Nanobody variants against an archaeal 4Fe4S-binding SPASM domain-containing protein

The target was a 4Fe4S-binding SPASM domain-containing protein from a Thermoprotei archaeon, possibly a single domain of it.

Target sequence: MENSENKIIFHSKNHCPSLEACIILDLDTREVCKAIYERPTEDLIRRLNPKLRFTRNYDCIRPYSDYCEEIIILEK

Starting nanobody, numbered sequentially along the chain: QVQLVESGGGLVQAGGSLRLSCAASGSISSSHYMGWYRQAPGKQRELVAAIYKSGRLYYADSVKGRFTLSRDNAKNTVYLQMNSLKPEDTAVYYCNVYEYGSYWGQGTQVTVSS

In silico complex, binder last:
């Protein structure tokens, strides 16, 4: 919706190894993606630009939603 | 590689019941993730109930105690028994199978009138 903080919101529907693992292992993506995958993903994109931050809307995440809502923020 | 056919939707009075079916065909393992989703007009598609490969069942809070999911592995079919239906249950219901990717049915309409 808004870009007041130079943020990009995108909806991921592609194959996701983390989602597949959670489905197979009966794990909750809201817990696993937050606890295990958010920070490494942020660290990876910060190699492109150290001012980038990454998070997810955990009220909109697969398999509970049709897609994962992911947010990249460019800080000053 | 996987085809899904939903059936059992229709118009029902509040308090009534419907039973949805999702038959899977094609290259599919005998034990797989299957979820029922619903989408009301203007809303995002949401997970209602699921059965995991382990056999564990998930229900959204809004349907717990009213909906029951079951599987007939011999027919590769999953059933959603919907009891005590409410107008807010009105939506198109989709089944989803996850087997190295998502497969979706075309949906079946459920309309609950007051």
């Amino acid at each position: 919706m808004e870009n007041s903080e130079n943020k990009i919101i995108f909806h991921s529907k592609n194959h996701c190894p983390s989602l597949e693992a959670c489905i197979i292992l009966d794990l909750d993506t809201r817990e696993v993606c937050k606890a295990i995958y958010e920070r490494p993903t942020e660290d990876l994109i910060r190699r492109l630009n150290p001012k980038l931050r990454f998070t997810r809307n955990y009220d909109c995440i697969r398999p509970y939603s049709d897609y994962c809502e992911e947010i990249i923020i460019l800080e000053k | 590689q996987v085809q899904l056919v939903e059936s059992g939707g229709g118009l029902v009075q509040a308090g009534g019941s419907l039973r949805l079916s999702c038959a899977a065909s094609g290259s599919i393992s005998s034990s797989h993730y299957m979820g029922w989703y619903r989408q009301a007009p203007g809303k995002q598609r949401e997970l209602v109930a699921a059965i995991y490969k382990s056999g564990r069942l998930y229900y959204a809070d809004s349907v717990k105690g009213r909906f029951t999911l079951s599987r007939d592995n011999a027919k590769n079919t999953v059933y959603l028994q919907m009891n005590s239906l409410k107008p807010e249950d009105t939506a198109v219901y989709y089944c989803n199978v996850y087997e190295y990717g998502s497969y979706w049915g075309q949906g079946t309409q459920v309309t609950v009138s007051s």

All structures and binding outcomes described here were predicted by computation, and none was measured.

Grafting Y33->H + Y52->S onto the starting nanobody loosened its predicted grip on the target. The edits replaced tyrosines in CDR1 and CDR2 with smaller polar residues. Neither design could be placed reliably on the target, so no contact could explain the decline. The starting design remained the current lead.

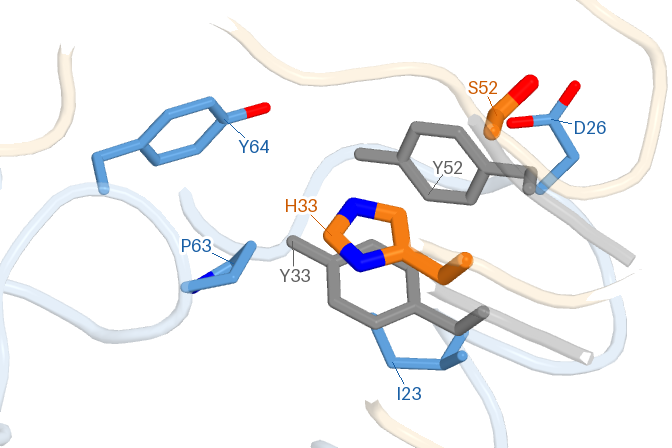
Y33->H + Y52->S near target I23, D26, P63 and Y64, with old side chains in gray, new ones in orange and target residues in blue. These views use one predicted model apiece and draw its polar contacts as dashes; the text follows the consensus of the predictions, so the two can differ.

For Y52->L, binding was expected to fall. Leucine kept this CDR2 position hydrophobic but lacked the ring and hydroxyl of tyrosine. The binding mode stayed uncertain, leaving the cause unclear, and the edit was dropped.

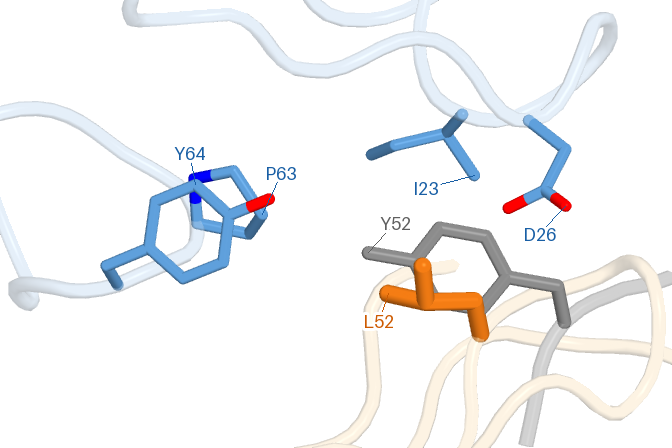
Y52->L with target I23, D26, P63 and Y64.

The effect of R56->Y + Y58->N was to reduce predicted binding. The pair removed a positive charge from CDR2 and effectively shifted an aromatic ring along the chain. No dependable complex emerged from which to assign blame, and neither edit was kept.

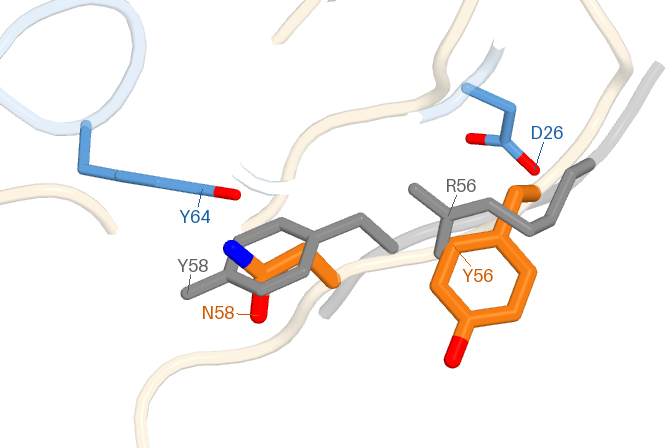
R56->Y + Y58->N with target D26 and Y64.

Introducing Y98->K weakened the modelled hold on the target. An aromatic residue in CDR3 became a flexible, positively charged one. Its partners could not be established before or after the edit, and the current lead stood.

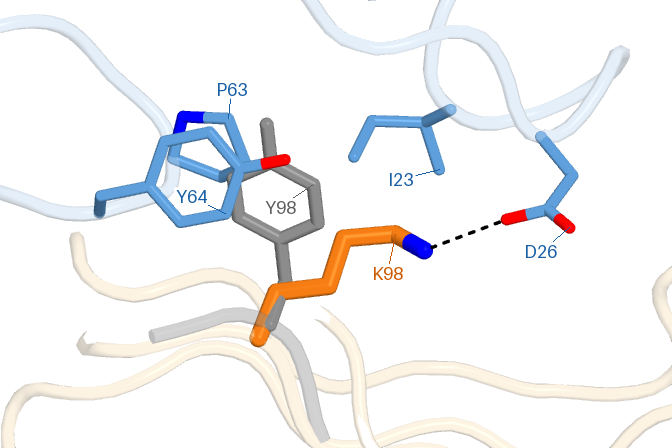
Y98->K with target I23, D26, P63 and Y64, the earlier binder superimposed on the variant's pose.

With Y33->I + Y52->L, the model anticipated lower affinity. Aliphatic side chains at these CDR1 and CDR2 positions left the orientation unresolved, as the polar pair had. Both edits were discarded.

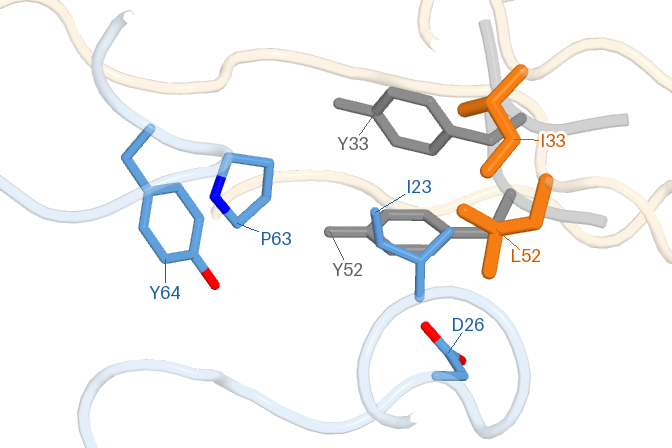
Y33->I + Y52->L with target I23, D26, P63 and Y64.

Y52->F + Y98->K reduced computed binding. Phenylalanine preserved the CDR2 ring without its hydroxyl, but it accompanied a CDR3 lysine that had already fared poorly alone. With the placement still uncertain, its own effect could not be read, and the pair was set aside.

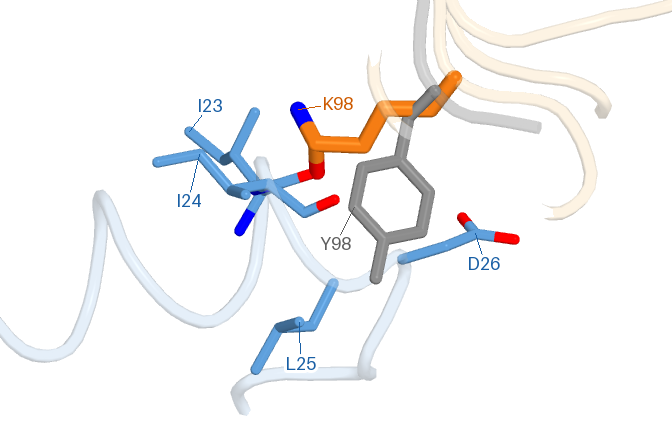
Y98->K with target I23, I24, L25 and D26, the earlier binder superimposed on the variant's pose.

Grafting Y52->R + G101->L onto the current lead improved its predicted grip. A well-defined complex appeared for the first time. In CDR2, R52 formed a salt bridge with target D26, hydrogen-bonded to the backbone of target I23 and lay against both residues. In CDR3, L101 rested on target N14 and H15, supplying a surface that glycine lacked. Arginine's long reach and several hydrogen-bond donors plausibly suited an acidic side chain near an accessible backbone, although the credit could not be divided between the edits. This variant became the current lead.

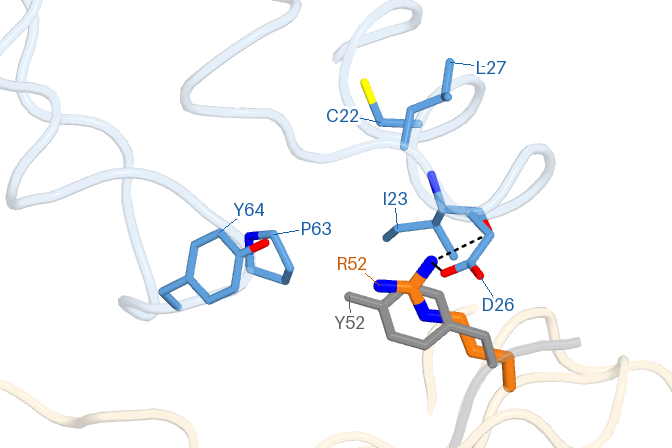
Y52->R with target C22, I23, D26, L27, P63 and Y64.

For S29->A + E99->L, binding was predicted to fall. Position 29 in CDR1 made no persistent target contact with either side chain. In CDR3, E99 had only grazed target E20, and leucine did not engage the target. Separating those like charges might have seemed helpful, but binder H32 lost its hydrogen bond to target E20, a possible cause of the decline. The edits were not retained.

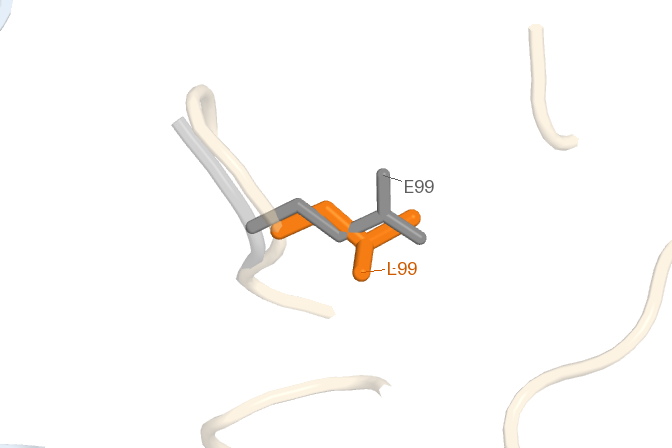
E99->L, with no target residue near enough to be shown.

M34->T left predicted binding essentially as it was. Neither methionine nor the smaller, polar threonine at this CDR1 position contacted the target consistently, which probably explained the indifference. The current lead kept M34.

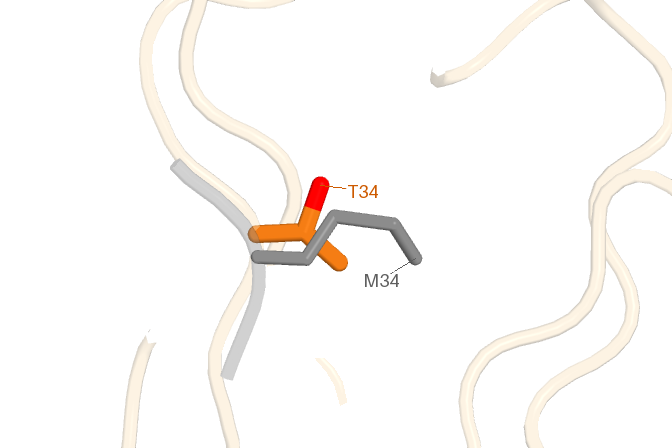
M34->T, with no target residue near enough to be shown.

Introducing R52->V + R56->L greatly loosened the modelled grip. Both CDR2 arginines had lain against target D26 and formed salt bridges with it, and R52 had also bonded to the target backbone at I23. Their nonpolar replacements could supply none of those polar interactions, and the complex was no longer well defined. Removing both partners of D26 at once was a likely cause. The variant was rejected.

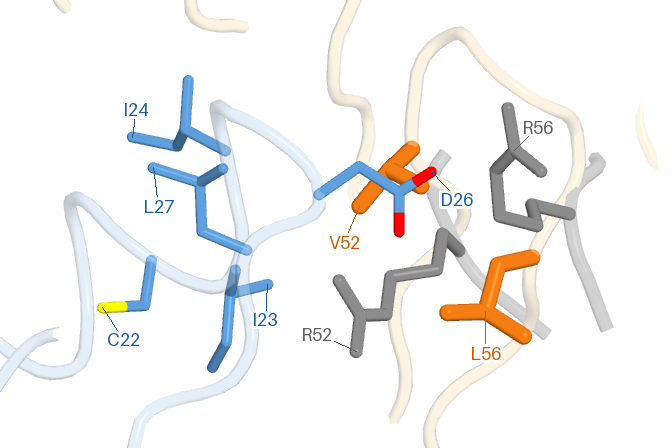
R52->V + R56->L with target C22, I23, I24, D26 and L27.

With Y58->K + Y98->V, the expected affinity fell sharply. Y58 in CDR2 had rested against target Y64, while Y98 in CDR3 had covered target L19, E20 and I23. Without the rings, the nanobody could not be positioned reliably. Broad aromatic faces probably suited these largely nonpolar patches better than lysine or a short valine did, and both tyrosines were kept.

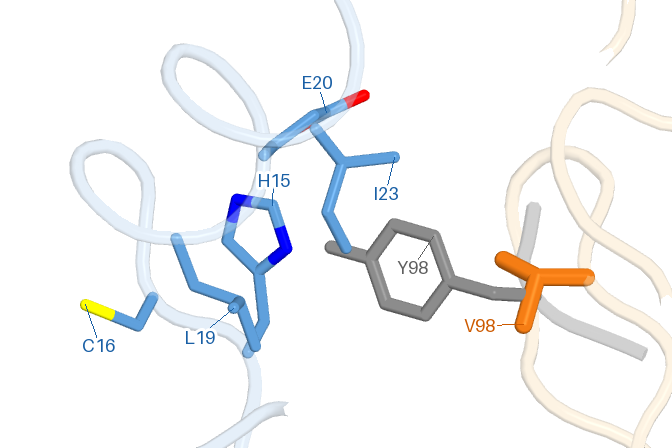
Y98->V with target H15, C16, L19, E20 and I23, the variant superimposed on the earlier design's pose.

Y58->V + Y98->T cut predicted binding severely. The same tyrosines gave way to small, branched residues, and the binding mode again became uncertain. Because no charge was introduced, lost packing seemed the simplest explanation for both variants, though neither showed which ring mattered more. The current lead was unchanged.

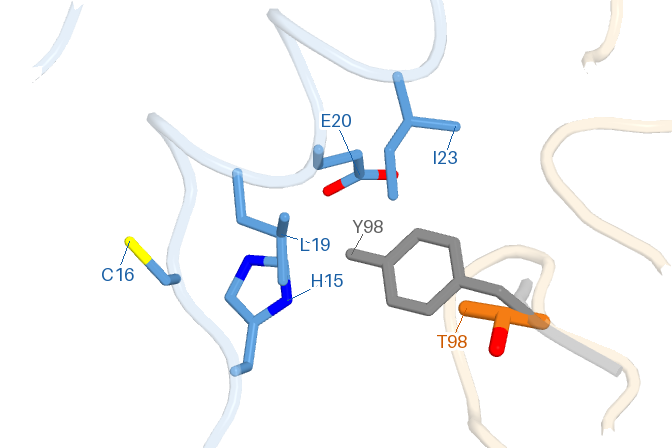
Y98->T with target H15, C16, L19, E20 and I23, the variant superimposed on the earlier design's pose.

Adding R52->N + E99->Y to the current lead greatly weakened its computed hold. No trustworthy placement remained. Asparagine could donate hydrogen bonds, but it lacked the length and charge with which R52 had engaged target I23 and D26. Since E99 had merely brushed target E20, the loss of arginine was the likelier cause, although a bulky tyrosine in CDR3 could also have interfered. Neither edit was carried forward.

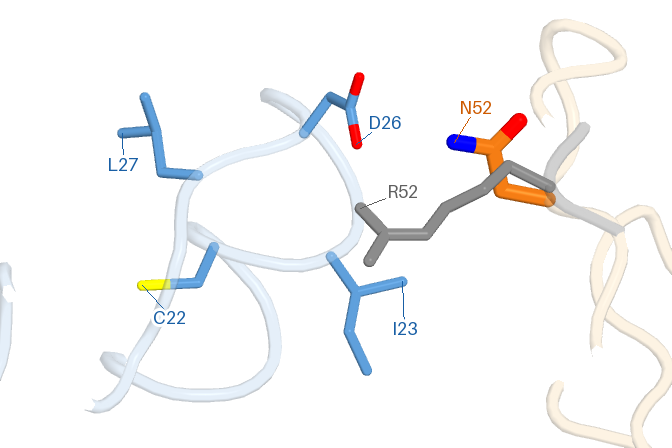
R52->N with target C22, I23, D26 and L27, the variant superimposed on the earlier design's pose.

For Y33->M, the model expected binding to rise. Methionine in CDR1 lay against target I23 and P63, just as tyrosine had. Elsewhere, binder S54 gained a hydrogen bond to target D26, and binder Y98 gained one to the backbone of target E20. The salt bridges from binder R45 to target D66 and from binder R56 to target D26 disappeared. A flexible, nonpolar side chain may have fitted this hydrophobic patch more comfortably and let the interface resettle. Histidine and isoleucine had been tried here only alongside other edits and without a defined complex, so they offered no clean comparison. The variant became the current lead.

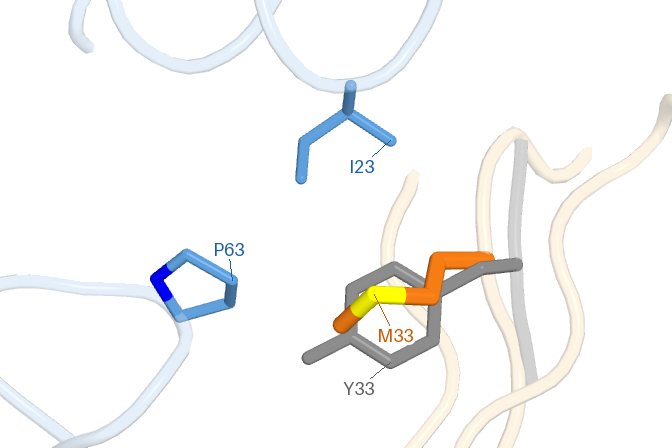
Y33->M with target I23 and P63.

The effect of R56->L + Y100->G was to boost predicted binding. Leucine in CDR2 preserved the packing against target D26, where R56 had already lost its salt bridge. In CDR3, Y100 had leaned on target H15, whereas glycine only skimmed target H15 and E20. Binder H32 also stopped packing against target I23, and binder R52 lost its salt bridge to target D26. These contacts did not account for the gain, and neither edit was tested alone. The result did suggest that the earlier setback with R52->V + R56->L had owed more to losing R52. Both edits entered the current lead.

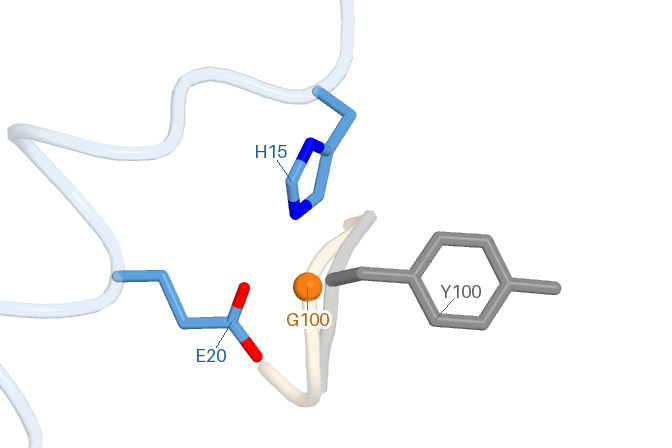
Y100->G with target H15 and E20.

Grafting L56->I onto the current lead loosened its predicted grip. Isoleucine in CDR2 still touched target D26, and binder R52 regained its salt bridge to that residue. However, R52 lost its close packing on D26 and its hydrogen bond to the backbone of target C22, while binder M33 parted from target I23. Branching nearer the backbone may have nudged the neighboring residues out of place, at a cost the salt bridge did not repay. L56 was retained.

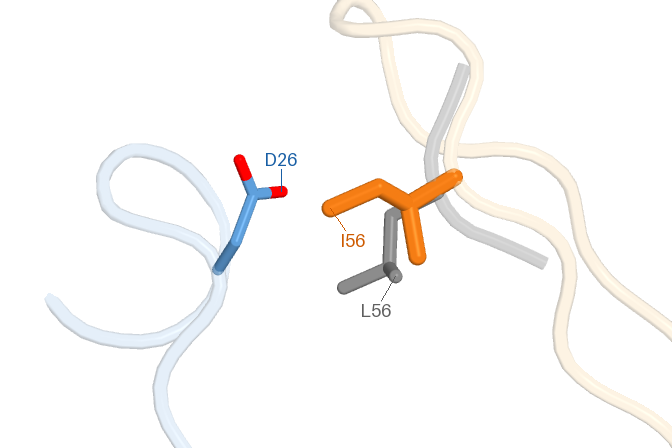
L56->I with target D26.

The best design overall carried Y33->M + Y52->R + R56->L + Y100->G + G101->L. It had a confidently modelled interface and was predicted to bind far better than the starting nanobody.

Final nanobody: QVQLVESGGGLVQAGGSLRLSCAASGSISSSHMMGWYRQAPGKQRELVAAIRKSGLLYYADSVKGRFTLSRDNAKNTVYLQMNSLKPEDTAVYYCNVYEGLSYWGQGTQVTVSS

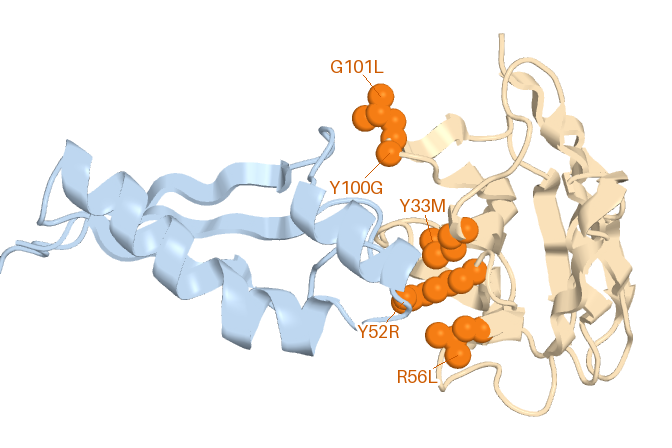
The whole final complex, with the target in pale blue, the binder in pale orange and side chains that differ from the start as orange spheres.

Overall, the predictions favored a binder that covered the target's nonpolar surface and bonded to its polar edges. Flexible M33 lay against target I23 and P63, aromatic Y98 covered target L19, E20 and I23, and aromatic Y58 met target Y64. Binder R52 packed on target I23 and D26 while reaching the backbone of target C22 and L27, which suggested a need for a long hydrogen-bond donor. Beside it, a small polar S54 bonded to target D26, and leucine was preferred to isoleucine at position 56. Binder H32 bonded to target E20, and nonpolar L101 rested on target N14 and H15, with glycine accepted at position 100.

The framework also contributed, although it was never varied. Binder Y37 and L47 engaged target P63 and Y64, binder Q44 bonded to target Y67, and binder R45 and W104 lay against target D66.

The predictions argued against shortening R52, replacing the rings of Y58 and Y98 together, or disturbing the hydrogen bond from H32. Salt bridges alone were a poor guide, since predicted binding twice rose as they were lost and once fell as one returned. Close packing and hydrogen bonds around target E20 to L27 appeared to be the features most worth preserving.